# Nanobody design against a Rap1a immunity protein domain-containing protein

The target was a Rap1a immunity protein domain-containing protein from Nitrosococcus.

Target sequence: MANHKFKTLTLGLWLYLLLPQIAWSDFQNGNQLLKNCTAKNDIQAKAYCIGYVAAIADVLGVGDREIGGWYACLPSHATQGDVVEIAVNWLKKHPSVRGEGASDIAAHALAKAFPCTPTP

Starting nanobody, numbered sequentially along the chain: QVQLVESGGGLVQTGDSLRLSCAASGRTSGIIIMGWFRQAPGKERELVAAIEWKVGDTYYADFAKGRFTISRDNAKNMLYLRMSSLKPEDTAVYYCAAMERYRNIVPPEEYDYWGQGTQVTVSS

All structures and binding effects described here were predicted by computation, not measured.

## 1. Arg101→Ser and Tyr102→Phe

The CDR3 mutations Arg101→Ser and Tyr102→Phe together scored level with the starting design, which remained the current lead. Arg101 had only grazed the target's Glu66, Gly69 and Tyr71, whereas serine hydrogen-bonded to Glu66. Phe102 kept the tyrosine's backbone hydrogen bond with target Gly69 and its packing on Trp70, contacts that need no ring hydroxyl.

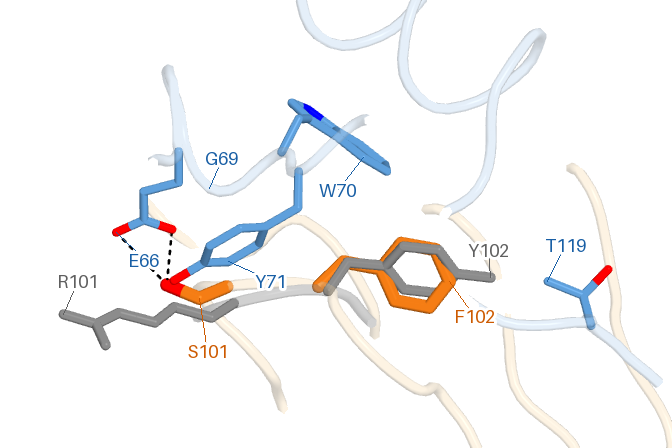
Arg101→Ser and Tyr102→Phe near Glu66, Gly69, Trp70 and Tyr71, with old side chains gray, new ones orange and target residues blue. The close-ups each come from a single predicted structure, whose polar contacts are dashed; the description keeps to bonds found in a majority of the models.

## 2. Val55→Gly

Val55→Gly, in CDR2, left the score essentially unchanged and was not kept. Valine had rested on the target's Trp90, His94 and His108, while glycine merely brushed His94 and Val97. Nearby, the nanobody's Glu52 gained packing on His108 and its Asp57 a hydrogen bond to His94. Either these made up the loss or valine had contributed little.

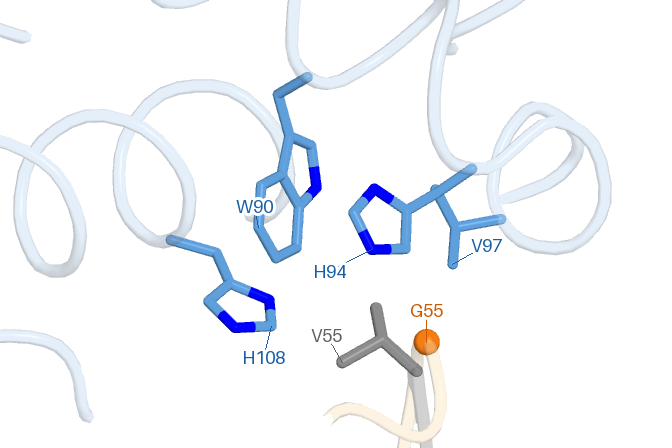
Val55→Gly beside target Trp90, His94, Val97 and His108.

## 3. Val55→Tyr

With Val55→Tyr, the candidate scored far above the starting design and became the current lead. Tyrosine kept valine's contacts with target Trp90 and His108, gave up His94, and reached Trp70, Val97, Glu100 and Ile105 while hydrogen-bonding to Asp104. A large ring with a polar tip seemed well matched to this mostly hydrophobic site with acidic residues alongside. The gain came despite some lost CDR3 contacts with target Thr117 and Pro120.

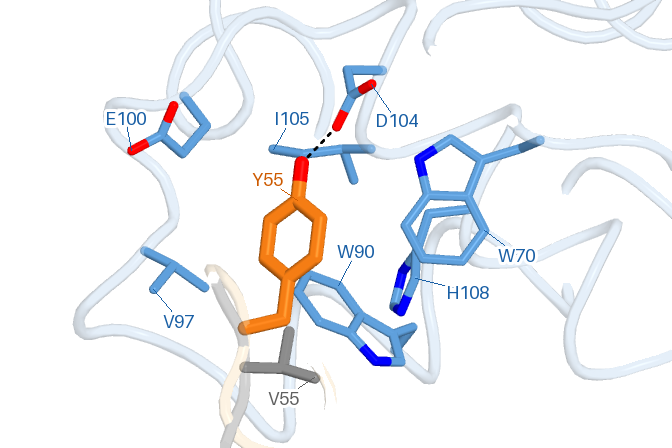
Val55→Tyr among target Trp70, Trp90, Val97, Glu100, Asp104, Ile105 and His108.

## 4. Arg103→Tyr

Arg103→Tyr in CDR3 scored about the same as the current lead, so arginine stayed. It had formed a salt bridge with target Asp64, and had both packed against and hydrogen-bonded to Tyr71 and Cys116. Tyrosine preserved the packing and added contact with Thr117, including a backbone hydrogen bond. The positive charge therefore appeared dispensable, at least with another large side chain in its place.

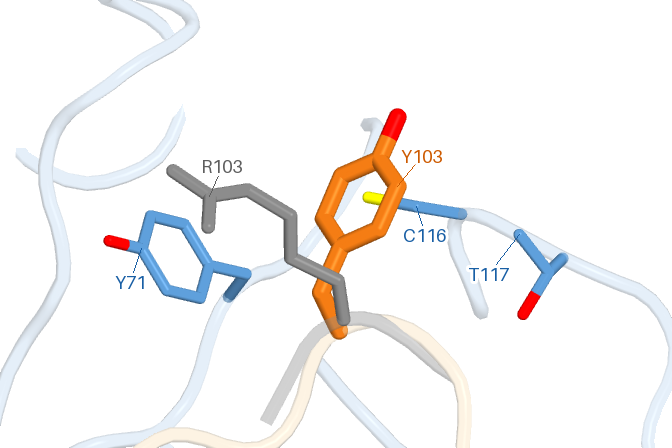
Arg103→Tyr by target Tyr71, Cys116 and Thr117, with the earlier nanobody overlaid on the new pose.

## 5. Arg103→Gly

Arg103→Gly dropped the score far below the current lead and was discarded. Glycine lost arginine's contacts with target Asp64, Tyr71 and Cys116, leaving only a faint touch on Thr117. Since tyrosine had been tolerated without the salt bridge, the likelier cost was the missing bulk against Tyr71 and Cys116, perhaps together with a more flexible loop.

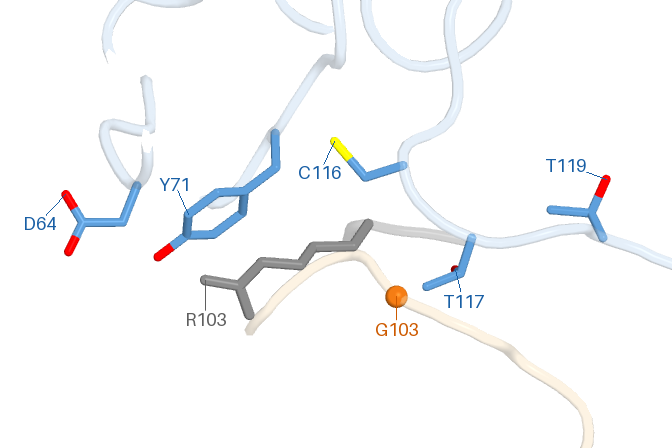
Arg103→Gly near target Asp64, Tyr71, Cys116 and Thr117.

## 6. Ile32→Arg and Arg101→Tyr

Pairing Ile32→Arg in CDR1 with Arg101→Tyr in CDR3 gave a candidate that scored above the current lead and replaced it. Ile32 had packed on target Gly69 and Trp70; arginine stayed on Trp70 and hydrogen-bonded to the Gly68 backbone. At position 101, packing spread from target Tyr71 alone to Glu66 and Gly69 as well. Glycines leave a loop's backbone accessible to both a hydrogen-bond donor and a flat ring, so either mutation could have helped.

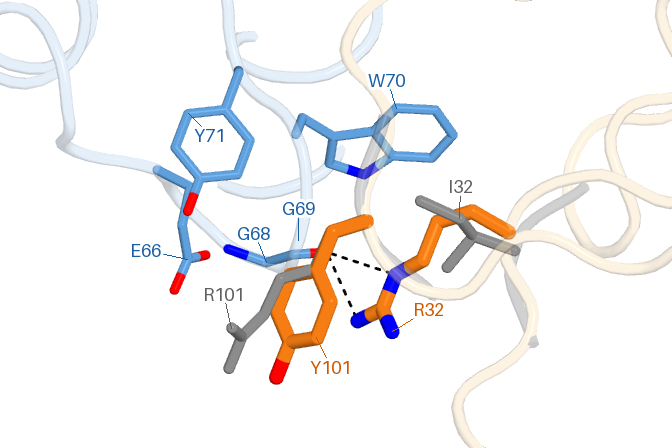
Ile32→Arg and Arg101→Tyr along target Glu66, Gly68, Gly69, Trp70 and Tyr71.

## 7. Tyr59→Pro

The CDR2 mutation Tyr59→Pro scored below the current lead and was set aside. Tyrosine had hydrogen-bonded to target Lys112, whereas proline made no lasting contact. The nanobody's Asp57 also lost its hold on target Trp90 and His94. Proline restricts the backbone and lacks an amide hydrogen, so it may have disturbed the neighboring part of CDR2.

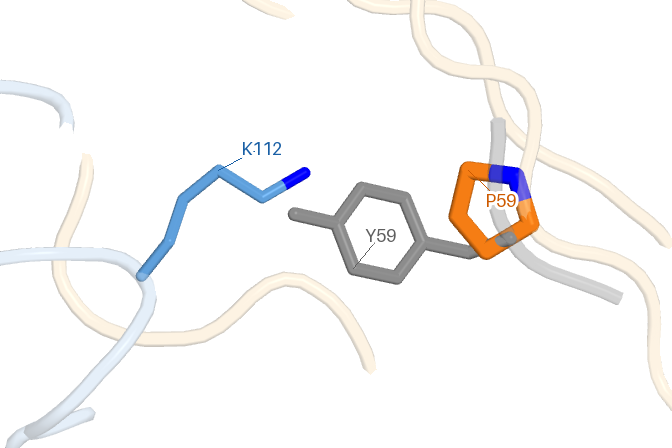
Tyr59→Pro near target Lys112.

## 8. Tyr55→Val

The reversion Tyr55→Val fell far below the current lead, and tyrosine was retained. Valine returned to target Trp90, His94 and His108, without the packing on Trp70, Val97, Glu100 and Ile105 or the hydrogen bond to Asp104. This mirrored candidate 3 and suggested that the mutations at positions 32 and 101 could not substitute for filling this site.

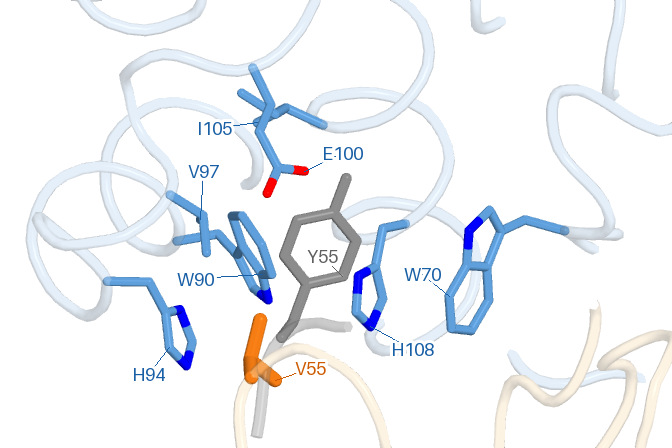
Tyr55→Val among target Trp70, Trp90, His94, Val97, Glu100, Ile105 and His108.

## 9. Lys54→Glu

Lys54→Glu, also in CDR2, scored far below the current lead and was rejected. Lysine had packed against target Glu100 and formed salt bridges with it and Asp104. The mutant could not be placed reliably on the target, so its contacts were unknown, but a carboxylate facing those acids would be expected to turn attraction into repulsion.

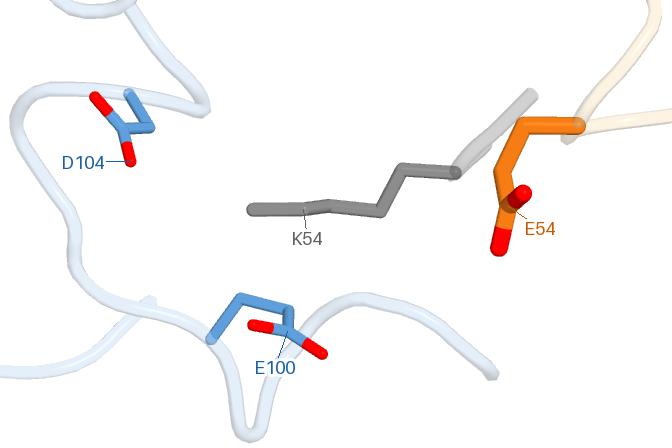
Lys54→Glu beside target Glu100 and Asp104.

## 10. Tyr101→Ser

Tyr101→Ser in CDR3 put the score far below the current lead and was not adopted. Serine still met target Gly69 and Tyr71 but lost the ring's packing on Glu66, and the nanobody's Asp57 lost its hydrogen bonds to Trp90 and His94. The ring may have helped to steady the whole pose. Serine had been tolerated in candidate 1, but in a different background and in place of a loosely engaged arginine.

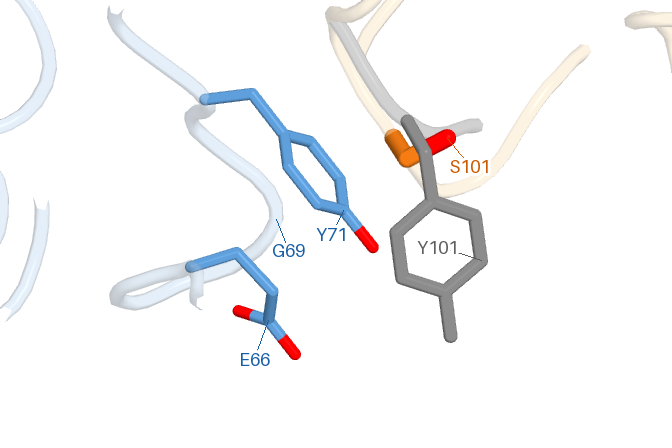
Tyr101→Ser against target Glu66, Gly69 and Tyr71.

## 11. Asp57→Thr

The candidate carrying Asp57→Thr in CDR2 scored far below the current lead and was dropped. Aspartate had hydrogen-bonded to target Trp90 and His94 and formed a salt bridge with Lys112. No dependable pose emerged for the mutant. Threonine, neutral and branched close to the backbone, probably could not replace a carboxylate among these hydrogen-bond donors.

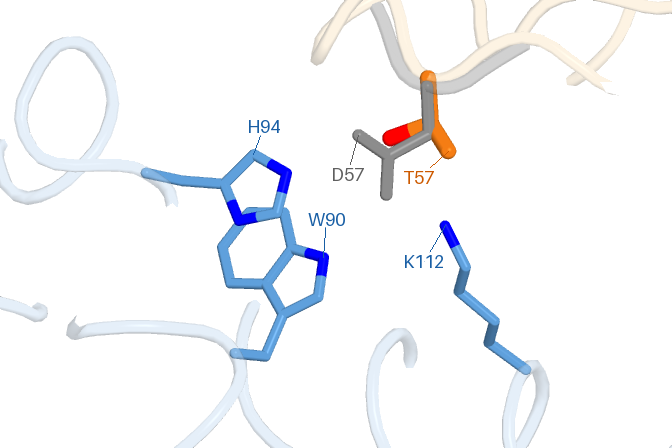
Asp57→Thr near target Trp90, His94 and Lys112, with the variant overlaid on the earlier pose.

## 12. Lys54→Ser

Lys54→Ser in CDR2 also scored far below the current lead, so lysine stayed. Serine made no persistent target contact, forfeiting the salt bridges to Glu100 and Asp104, and the adjacent nanobody Tyr55 lost its packing on Glu100 and Ile105. No negative charge was introduced here, which suggested that lysine's own interactions were valuable.

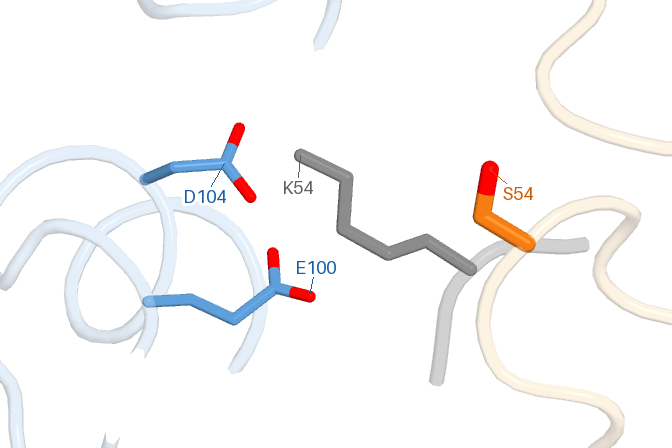
Lys54→Ser beside target Glu100 and Asp104.

## 13. Arg32→Glu and Tyr102→Trp

Together, Arg32→Glu in CDR1 and Tyr102→Trp in CDR3 scored far below the current lead, and neither was kept. Arg32 had hydrogen-bonded to the target's Gly68 backbone, and Tyr102 had paired with the backbone of Gly69 and Tyr71 while packing on Trp70 and Ala111. The new pose was uncertain. Glutamate cannot donate arginine's hydrogen bond, and tryptophan may have been too bulky, but their effects could not be separated.

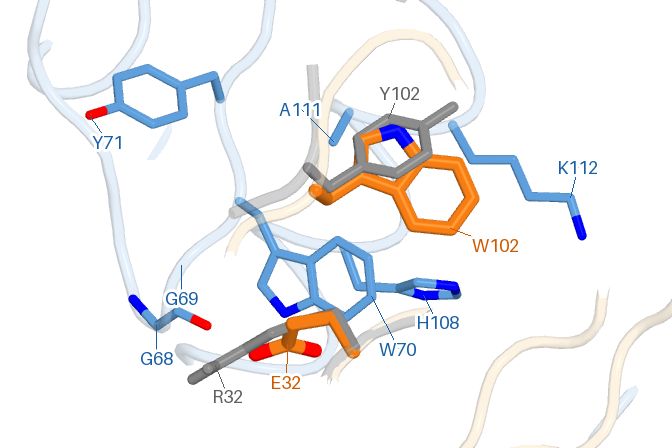
Arg32→Glu and Tyr102→Trp near target Gly68, Gly69, Trp70, Tyr71 and Ala111, with the variant overlaid on the earlier pose.

## 14. Lys54→Tyr

With Lys54→Tyr in CDR2, the score came in below the current lead, which was retained. The ring only skimmed target Val97 and offered no replacement for the salt bridges to Glu100 and Asp104. The penalty was smaller than for serine or glutamate, but all of these results pointed to a preference for lysine's long, positively charged side chain.

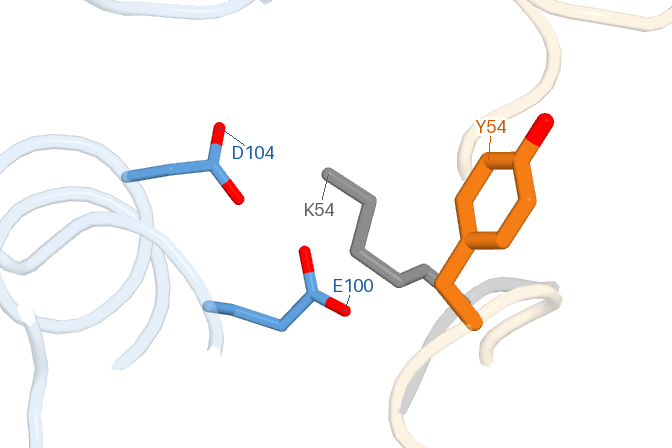
Lys54→Tyr beside target Glu100 and Asp104.

## 15. Tyr55→Gly and Asn104→Phe

Combining Tyr55→Gly in CDR2 with Asn104→Phe in CDR3 scored far below the current lead, and the pair was discarded. The model found no trustworthy binding arrangement. Glycine removed the ring that had packed among target Trp70, Trp90 and His108, while phenylalanine's side chain could not reproduce the hydrogen bond from Asn104 to the target's Cys116 backbone. Given candidate 8, losing Tyr55 might have sufficed, leaving the effect of phenylalanine unresolved.

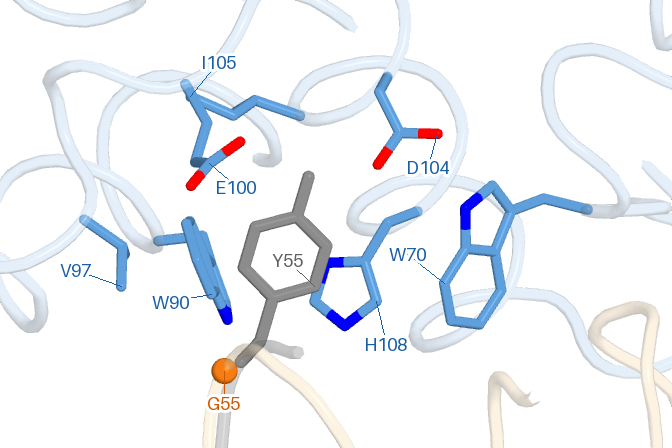
Tyr55→Gly among target Trp70, Trp90, Asp104, Ile105 and His108, with the variant overlaid on the earlier pose.

## 16. Arg32→Tyr and Tyr55→Arg

Arg32→Tyr in CDR1 with Tyr55→Arg in CDR2 landed far below the current lead and was not carried forward. No reliable pose was available to explain it. Arg32's hydrogen bond to target Gly68 was at stake, as was Tyr55's broad packing. Arginine at 55 might have suited the nearby acids but not the hydrophobic target residues Trp90, Val97 and Ile105, though neither mutation could be blamed individually.

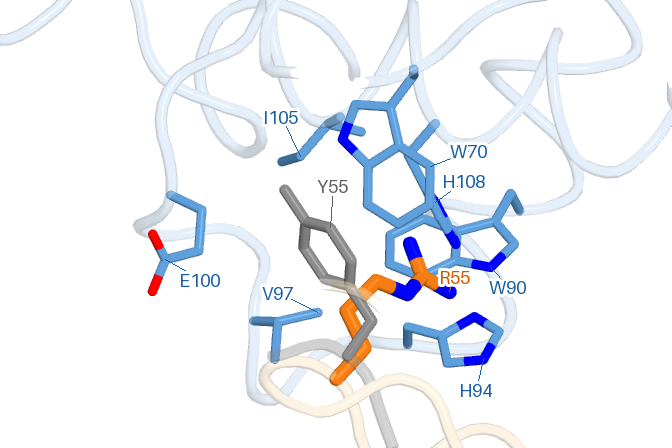
Tyr55→Arg among target Trp70, Trp90, Val97, Glu100, Ile105 and His108, with the variant overlaid on the earlier pose.

## 17. Asn104→Tyr and Pro107→Ile

The CDR3 pair Asn104→Tyr and Pro107→Ile scored far below the current lead and was rejected. Asn104 had hydrogen-bonded to the target's Cys116 backbone, and Pro107 had packed on target Pro118. The mutant's placement was too uncertain to interpret. A ring at 104 may have crowded the interface, or removing proline may have loosened the loop.

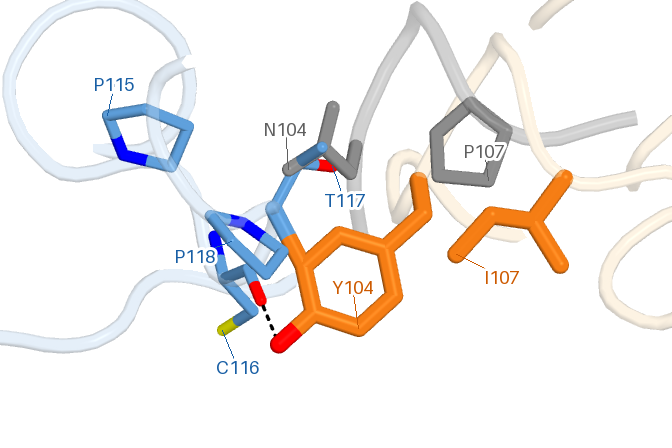
Asn104→Tyr and Pro107→Ile near target Pro115, Cys116, Thr117 and Pro118.

## 18. Glu110→Tyr

Glu110→Tyr in CDR3 scored above the current lead and took its place. Glutamate had scarcely reached target Pro118, whereas tyrosine packed on Thr117 and Pro118 and hydrogen-bonded to the Thr117 backbone. The nanobody's Arg103 also gained a hydrogen bond to Tyr71, and its Asn104 gained packing on Cys116. Aromatic rings pack well against proline, which plausibly helped secure the target's C-terminal stretch.

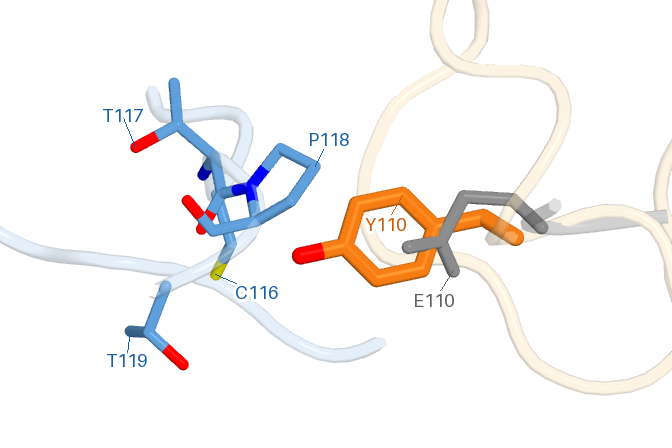
Glu110→Tyr against target Cys116, Thr117 and Pro118.

## The final design

Candidate 18 was the best overall, carrying Ile32→Arg, Val55→Tyr, Arg101→Tyr and Glu110→Tyr. It scored far above the starting design, and its interface was predicted with confidence.

Final sequence: QVQLVESGGGLVQTGDSLRLSCAASGRTSGIRIMGWFRQAPGKERELVAAIEWKYGDTYYADFAKGRFTISRDNAKNMLYLRMSSLKPEDTAVYYCAAMEYYRNIVPPEYYDYWGQGTQVTVSS

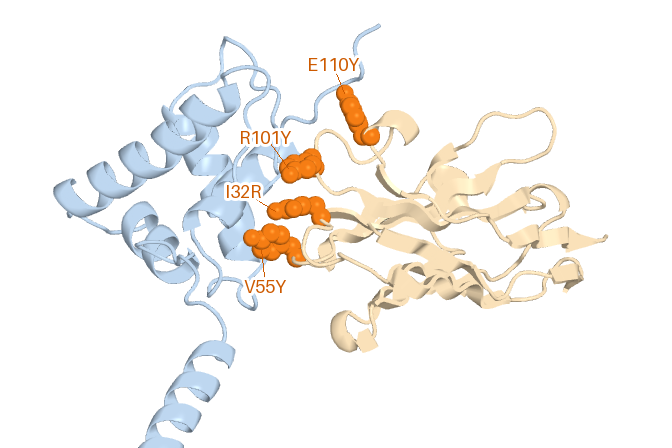
The final complex, with the target pale blue, the nanobody pale orange and side chains that differ from the start as orange spheres.

## What this target wants from a binder

In CDR2, the predictions favored tyrosine at 55, packed among the target's Trp70, Trp90, Val97, Ile105 and His108 and hydrogen-bonded to Asp104. They also favored complementary charges around it: Lys54 facing target Glu100 and Asp104, and Asp57 engaging Trp90, His94 and Lys112. The nanobody's Glu52 also met His108 and Lys112, but was never varied.

Along the target loop from Glu66 to Tyr71, the preferred design had tyrosines at 101 and 102 and a large side chain at 103, where arginine and tyrosine performed similarly. Arg32 supplied a hydrogen bond to the target backbone, although its benefit was never isolated. Against the target's Cys116 to Pro118, tyrosine at 110 improved predicted binding alongside the original Asn104 and Pro107.

The predictions argued against shrinking the side chains at 55, 101 or 103, removing the charge at 54 or 57, and placing proline at 59. Aromatic residues at 104 fared poorly, though only paired with other mutations. Added bulk was favored where it made new packing and hydrogen bonds, as at 55 and 110, and disfavored where it displaced salt bridges without replacing the contact, as at 54.